Minibinder variants against flagellar FliJ

The target was the flagellar protein FliJ from Nocardioides.

Target sequence: MTRRPHPADRGLGAVARVREVRERDSRLGLVAALHDLRAREARVGELEAALREHGSFVSGDMSTFVALRESLTALREELVADRARLDVARSMAVEADGRWQSDRSRLGAVEGLLERRADERRVERRRADDKDMDEVASQGWLRRSTAEGGAA

Starting binder: MTKEEVKILRDALIDTVQDASDDELELFLKELFDVIDEFGSDDEDTKKLRAMAEKEKAILEARMAQ

The two are predicted to dock like this:
Amino acid sequence: MTRRPHPADRGLGAVARVREVRERDSRLGLVAALHDLRAREARVGELEAALREHGSFVSGDMSTFVALRESLTALREELVADRARLDVARSMAVEADGRWQSDRSRLGAVEGLLERRADERRVERRRADDKDMDEVASQGWLRRSTAEGGAA
Amino acid sequence: MTKEEVKILRDALIDTVQDASDDELELFLKELFDVIDEFGSDDEDTKKLRAMAEKEKAILEARMAQ
């Protein structure tokens, strides 16, 4: 979250604020896409397990066998459909990840620029403070030297 | 870009033109164009922002050429 930027960086701060919103939105989009992907994976796994369970059933009368065959046909059709949805979910997750990676990179670039400019100001303030302290110390040294020489 | 995002950038452009040095405005405009190119859409608000930024870029370039 941006602090109030230095007056010289108000514009860059606004750019950073926009990129922060974009990165947050794409990150949430990625979380949602991954959640959907996991749900689709779980659904396909359920249907695959159901087909294995029915495939291990070995006996029964003819009417039970016919009913089982129709049920397996329905499960296979559903599995084809859900595998197609899983493929779509995979593509969407890849795209969401790409968008988030791009937004994260762009946000990082402007944040790095703002940090470098802030660091440059801190260094310049420290140099100015050190110069002021050197001048004060020199003036104090000069006064002490004058007073001690007079006493000697 | 959303209407809110355009407003934030428009207000930042106005403030930077009024208050910032030529070097700071140049840096802001570079980043602003990058944002518009990356996130912008063809809506009227985004087009107005781009036109405004292009106008300010031309004024700045004329000033710096002198």

All structures and effects below came from a model's prediction and rating of the interface, not from measurement.

The first candidate, F39S in binder helix 2, gave a large predicted gain over the start. F39 had rested against target R22, which the serine only grazed. That arginine gained a salt bridge from binder E38 and a hydrogen bond to the backbone of binder V35, suggesting that the ring had kept it from polar partners. This candidate became the current lead.

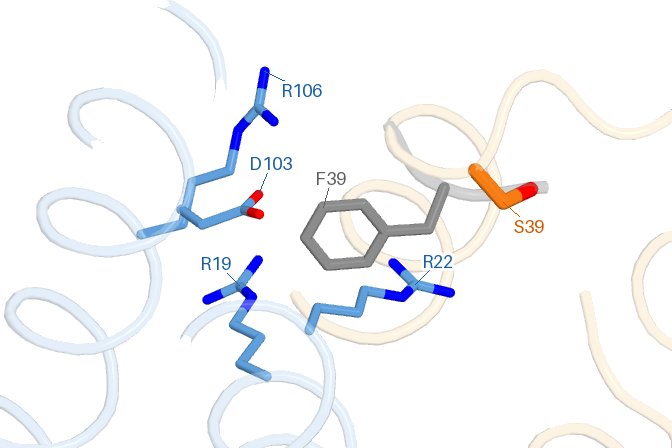
F39S, with the old side chain in gray, the new one in orange, and target R19, R22, D103 and R106 in blue. In every panel, a dashed line is a polar contact in that particular model; a bond that most other predictions lack is treated as absent in the text.

F28I, also in helix 2, was predicted to bind far more weakly than the current lead. F28 had covered target G11 and V15, and with isoleucine the binder could not be placed reliably. Glycine leaves a shallow patch on a helix, which a broad ring probably fills better than a short, branched side chain.

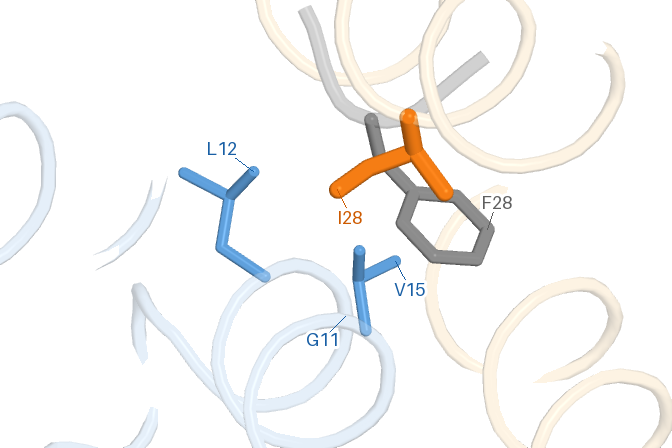
F28I beside target G11, L12 and V15.

E31K brought a large predicted loss. Binder E31 had lain against target L12, V15 and L113 while pairing with R19, and the mutant gave no trustworthy complex. Lysine would put a positive charge beside that arginine, so repulsion was a plausible cause.

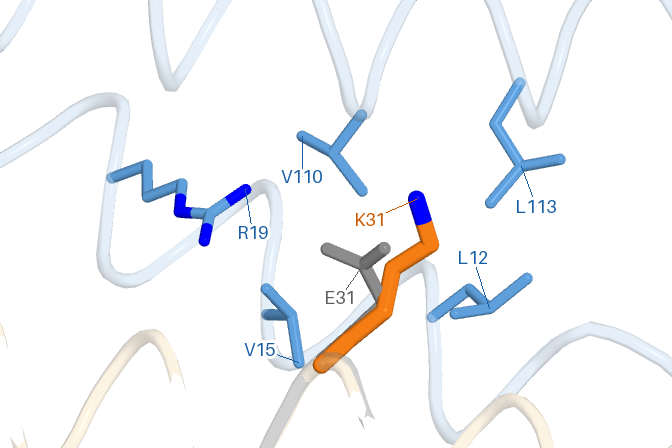
E31K overlaid on the earlier pose, with target L12, V15, R19 and L113.

In helix 1, A12L underperformed badly in silico. The alanine had made only glancing contact with target G11 and A14, and the leucine variant had no dependable binding mode. The helices may approach too closely here to admit a larger side chain.

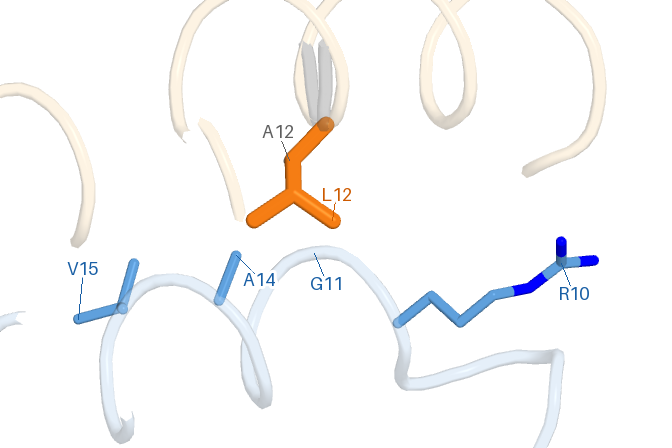
A12L overlaid on the earlier pose, near target R10, G11, A14 and V15.

E5G was expected to hurt severely. From helix 1, E5 had leaned on target V18 and formed a salt bridge with R22, whereas glycine held no lasting contact. Helix 2 also suffered, as binder L27, E31 and V35 lost their respective contacts with target R117, L12 and V15. The glutamate may therefore have helped seat the whole binder.

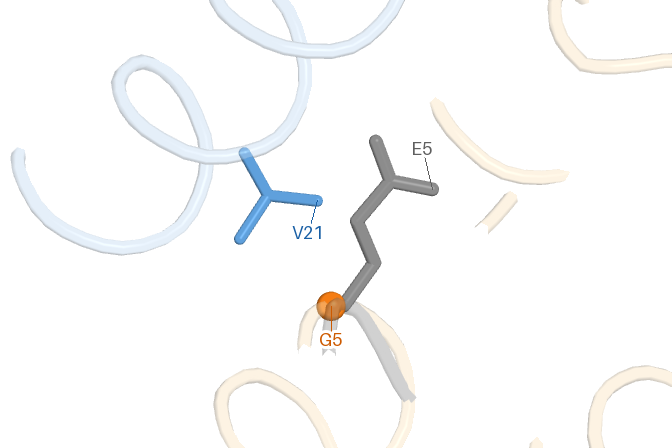
E5G near target V21, with the earlier binder overlaid on the new pose.

The double mutation E5N/E31H was predicted to be highly damaging. Binder N5 met target V21 instead of V18 and R22. Binder H31 kept target V15, lost L12 and L113, and offered R19 a hydrogen bond in place of a salt bridge. The binder shifted, its I8 and L9 leaving target A14 for V21. Removing acids from an arginine-rich surface probably loosened the register, though the blame could not be divided between the mutations.

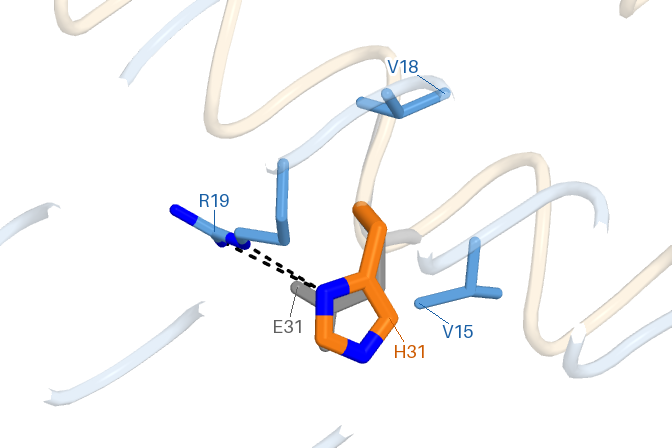
E31H with target V15, V18 and R19, the earlier binder overlaid on the new pose.

E24M/L27M, in helix 2, produced a predicted loss. Binder position 24 exchanged its salt bridge to target R117 for packing against L12 and R117. Binder M27 retained the leucine's contacts with target L12 and L113 but not with R117. The new nonpolar contact apparently did not repay what was given up, and either mutation could have been responsible.

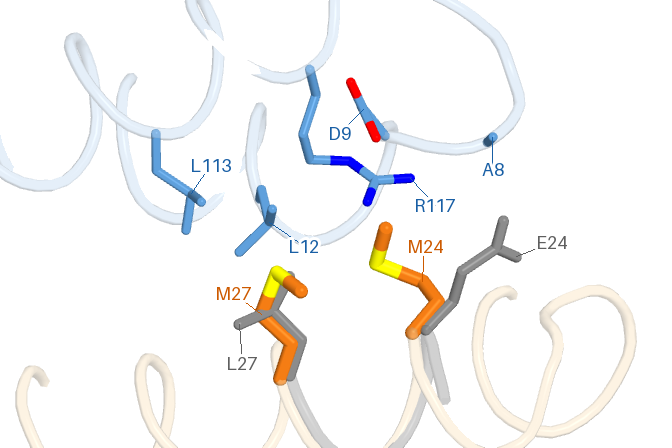
E24M/L27M among target A8, D9, L12, L113 and R117.

With E31I, the binder was predicted to bind much more weakly, and no convincing complex emerged. Isoleucine might seem suited to target L12, V15 and L113, but it lacks the reach and charge with which glutamate had also engaged target R19. Hydrophobicity alone appeared insufficient.

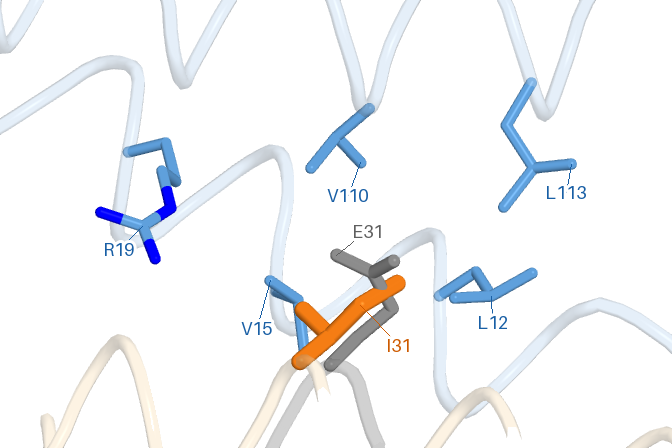
E31I facing target L12, V15, R19, V110 and L113.

E31M fell far short of the current lead in silico. Methionine preserved contact with target L12 and V15 but lost L113 and the salt bridge to R19. Elsewhere, binder V35 came away from target V15, and binder E38 sat near the like charge of target D103. Since even a long, flexible side chain could not substitute, the carboxylate probably mattered.

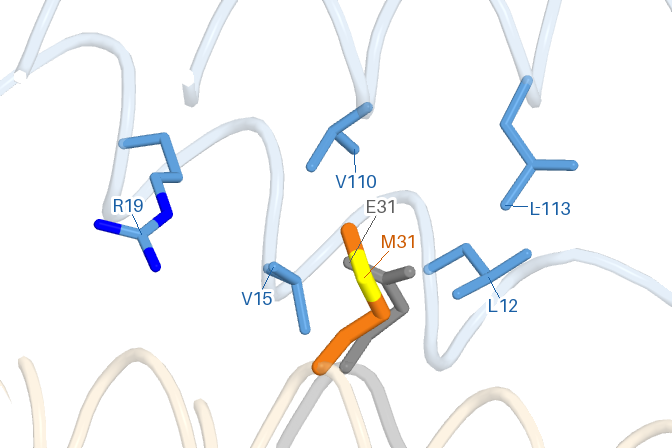
E31M with target L12, V15, R19, V110 and L113.

E24L led to a large predicted loss. Binder E24 had been paired with target R117, and the leucine variant could not be positioned with any certainty. Leucine cannot form that salt bridge, but the contacts did not establish why the loss was so large.

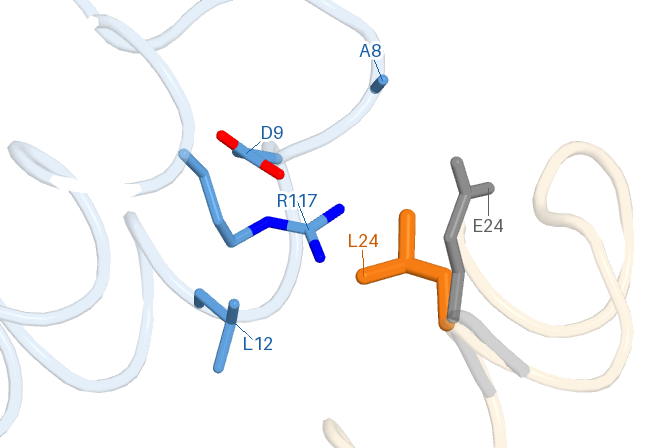
E24L near target A8, D9, L12 and R117.

L27D/F28R was expected to hurt greatly, and it left the binding mode unresolved. Binder L27 had nestled against target L12, L113 and R117, while binder F28 covered target G11 and V15. Burying charges on this mostly nonpolar patch would likely cost both packing and favorable contact with water.

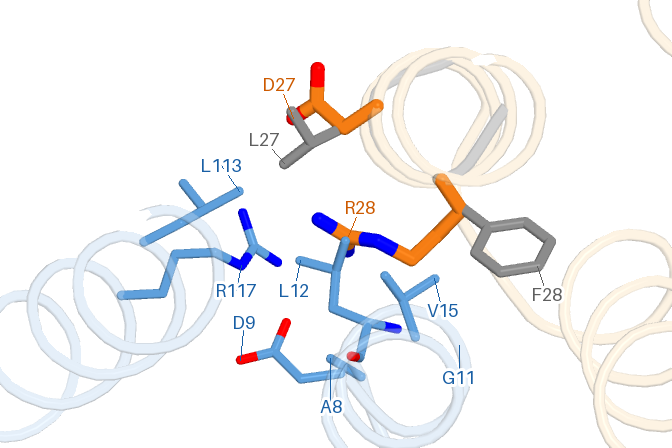
L27D/F28R overlaid on the earlier pose, with target G11, L12, V15, L113 and R117.

L27D alone underperformed the current lead in silico. Aspartate formed a salt bridge with target R117 but gave up L12 and L113, and binder V35 lost touch with target V15. The ion pair seemed worth less than the leucine's packing. The loss was milder than with L27D/F28R, implying that F28R had added damage of its own.

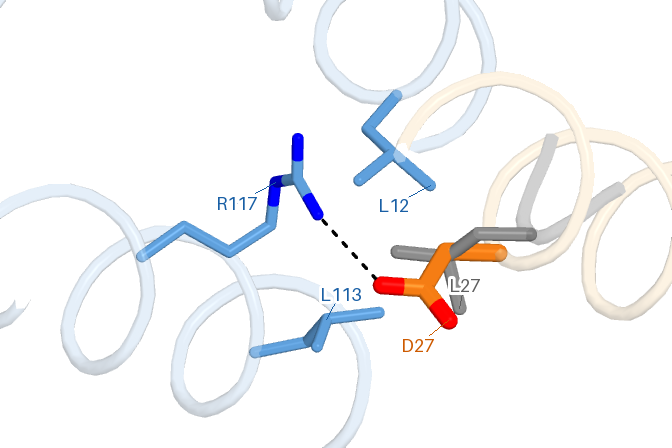
L27D beside target L12, L113 and R117.

D19N, in helix 1, was predicted to be advantageous. Aspartate and asparagine alike only brushed target R10, and the other difference was that binder L9 lost contact with target A14, so the contacts did not explain the gain. The mutation was carried forward with F39S in the current lead.

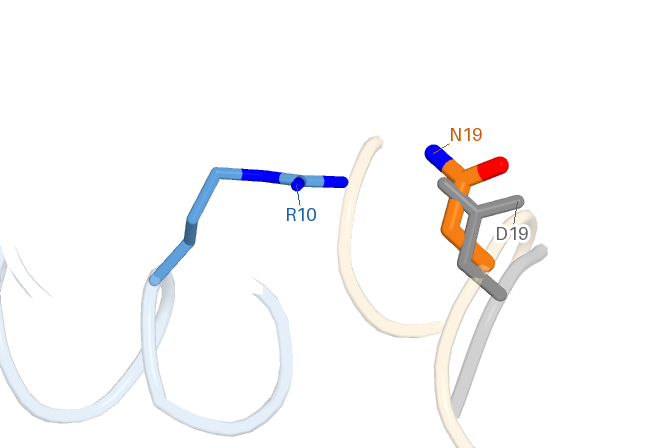
D19N next to target R10.

L27E was predicted to weaken binding relative to that new lead. Glutamate, longer than aspartate, kept contact with target L113 while pairing with R117, but it lost L12. As with L27D, a salt bridge appeared to be a poor exchange for leucine's hydrophobic fit.

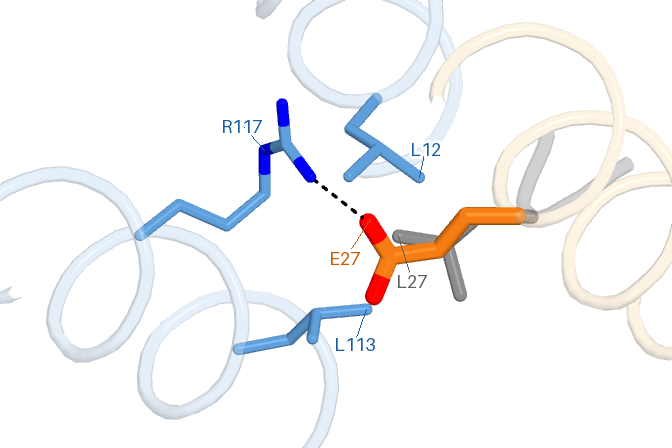
L27E with target L12, L113 and R117.

E38D, in helix 2, came out as a predicted loss. Aspartate retained the salt bridges to target R19, R22 and R106. Binder D34 even gained bridges to target R19 and R106, and binder V35 met target R19. However, the shorter side chain put its charge close to target D103, and that repulsion may have outweighed the added contacts.

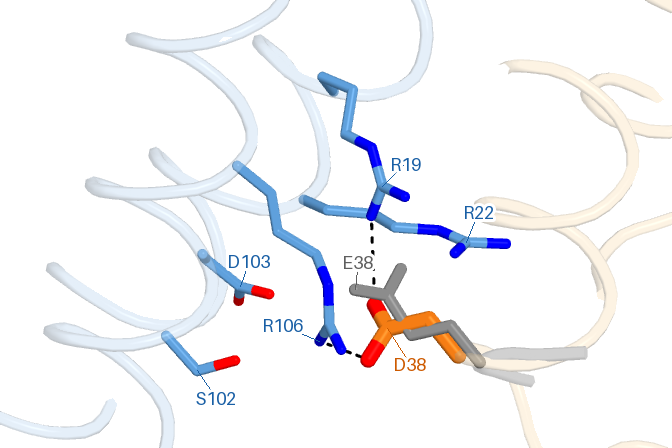
E38D among target R19, R22, S102, D103 and R106.

E24A/V35I was predicted to bind more tightly. Binder V35 had only skimmed target V15, V18, R19 and R22, whereas the larger isoleucine settled against R19. Binder E24, which in the current lead lay against target A8, became an alanine with only faint contacts. Binder I8 and E31 lost target A14 and L113, respectively. Better filling at position 35 was a plausible reason for the gain, but neither mutation was tested alone. Both joined the current lead.

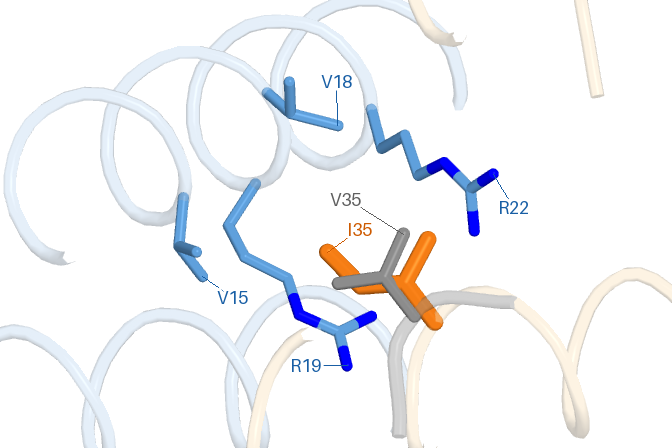
V35I facing target V15, V18, R19 and R22.

A large predicted loss followed from E5R/E38M, for which no credible complex was obtained. Binder E5 had paired with target R22, and binder E38 with target R19, R22 and R106. Reversing one charge and removing the other probably undid the match to this basic cluster, although their separate effects were unknown.

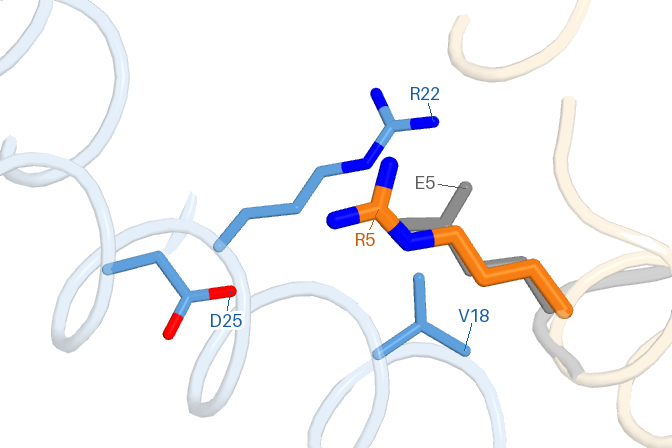
E5R overlaid on the earlier pose, near target V18, R22 and D25.

The conservative mutation E5D was expected to hurt. Aspartate still touched target V18 and paired with R22, but binder S39 lost its hydrogen bond to that arginine. The shorter acid may have held target R22 in a position less suited to its other partners.

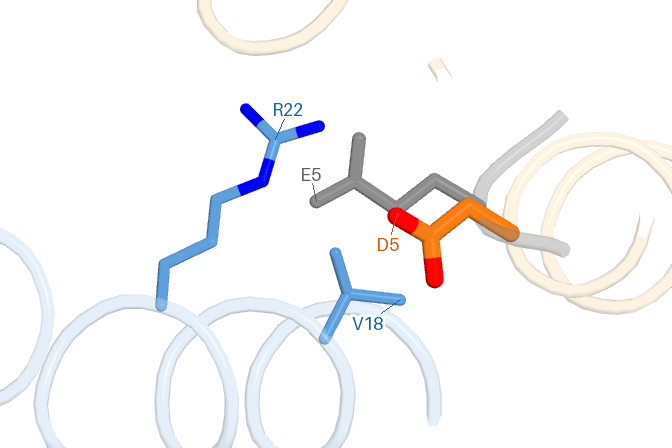
E5D beside target V18 and R22.

E5Q was predicted to be severely damaging, and the binder's placement became uncertain. Glutamine is close to glutamate in size and could in principle cover target V18, but it cannot form a salt bridge with R22. Set against the milder loss from E5D, this suggested that charge mattered more than length here.

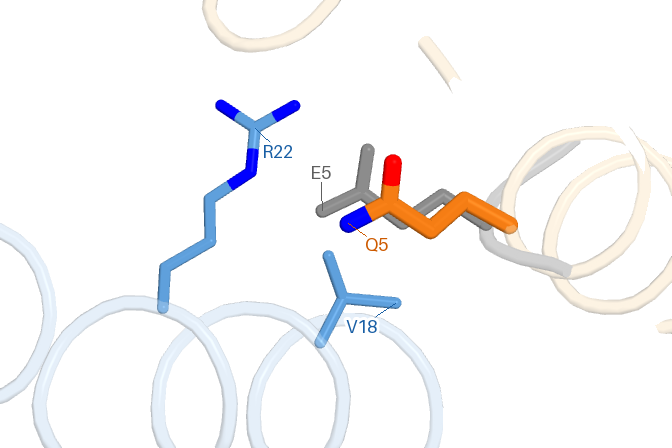
E5Q overlaid on the earlier pose, with target V18 and R22.

The best candidate overall was D19N/E24A/V35I/F39S, which far outperformed the start in silico and had a confidently predicted interface.

Final binder: MTKEEVKILRDALIDTVQNASDDALELFLKELFDIIDESGSDDEDTKKLRAMAEKEKAILEARMAQ

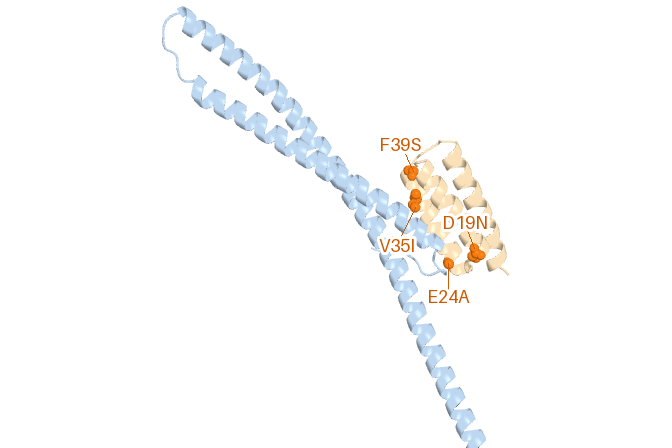
The final complex, with the target in pale blue, the binder in pale orange and the side chains of D19N/E24A/V35I/F39S as orange spheres.

The predictions favored a binder that covered the target's nonpolar stripe and met the surrounding arginines with acids. In the final model, binder I8 and L9 lay against target V18, with L9 also reaching target V15. Binder F28 covered target G11 and V15, and binder L27 met target L12 and R117. The preferred side chains in this region were an aromatic ring at 28, leucine at 27 and a small alanine at 12.

Glutamate was favored at binder positions 5, 31 and 38. E5 paired with target R22, and E38 with target R19, R22 and R106. E31 outperformed every replacement in silico, although in the final model it lay against target L12 and V15 without its earlier salt bridge to R19. Binder D15 and D23 added bridges to target R10 and R117, respectively. The predictions also favored a small polar residue at binder position 39, where serine hydrogen-bonded to target R22, along with asparagine at 19 and the combination of alanine at 24 with isoleucine at 35.

The predictions argued against a bulky ring at binder position 39, leucine at 12 or 24, and charge at 27 or 28. They also disfavored shortening the acids at 5 or 38, and neutralizing or reversing the charge at 5 or 31.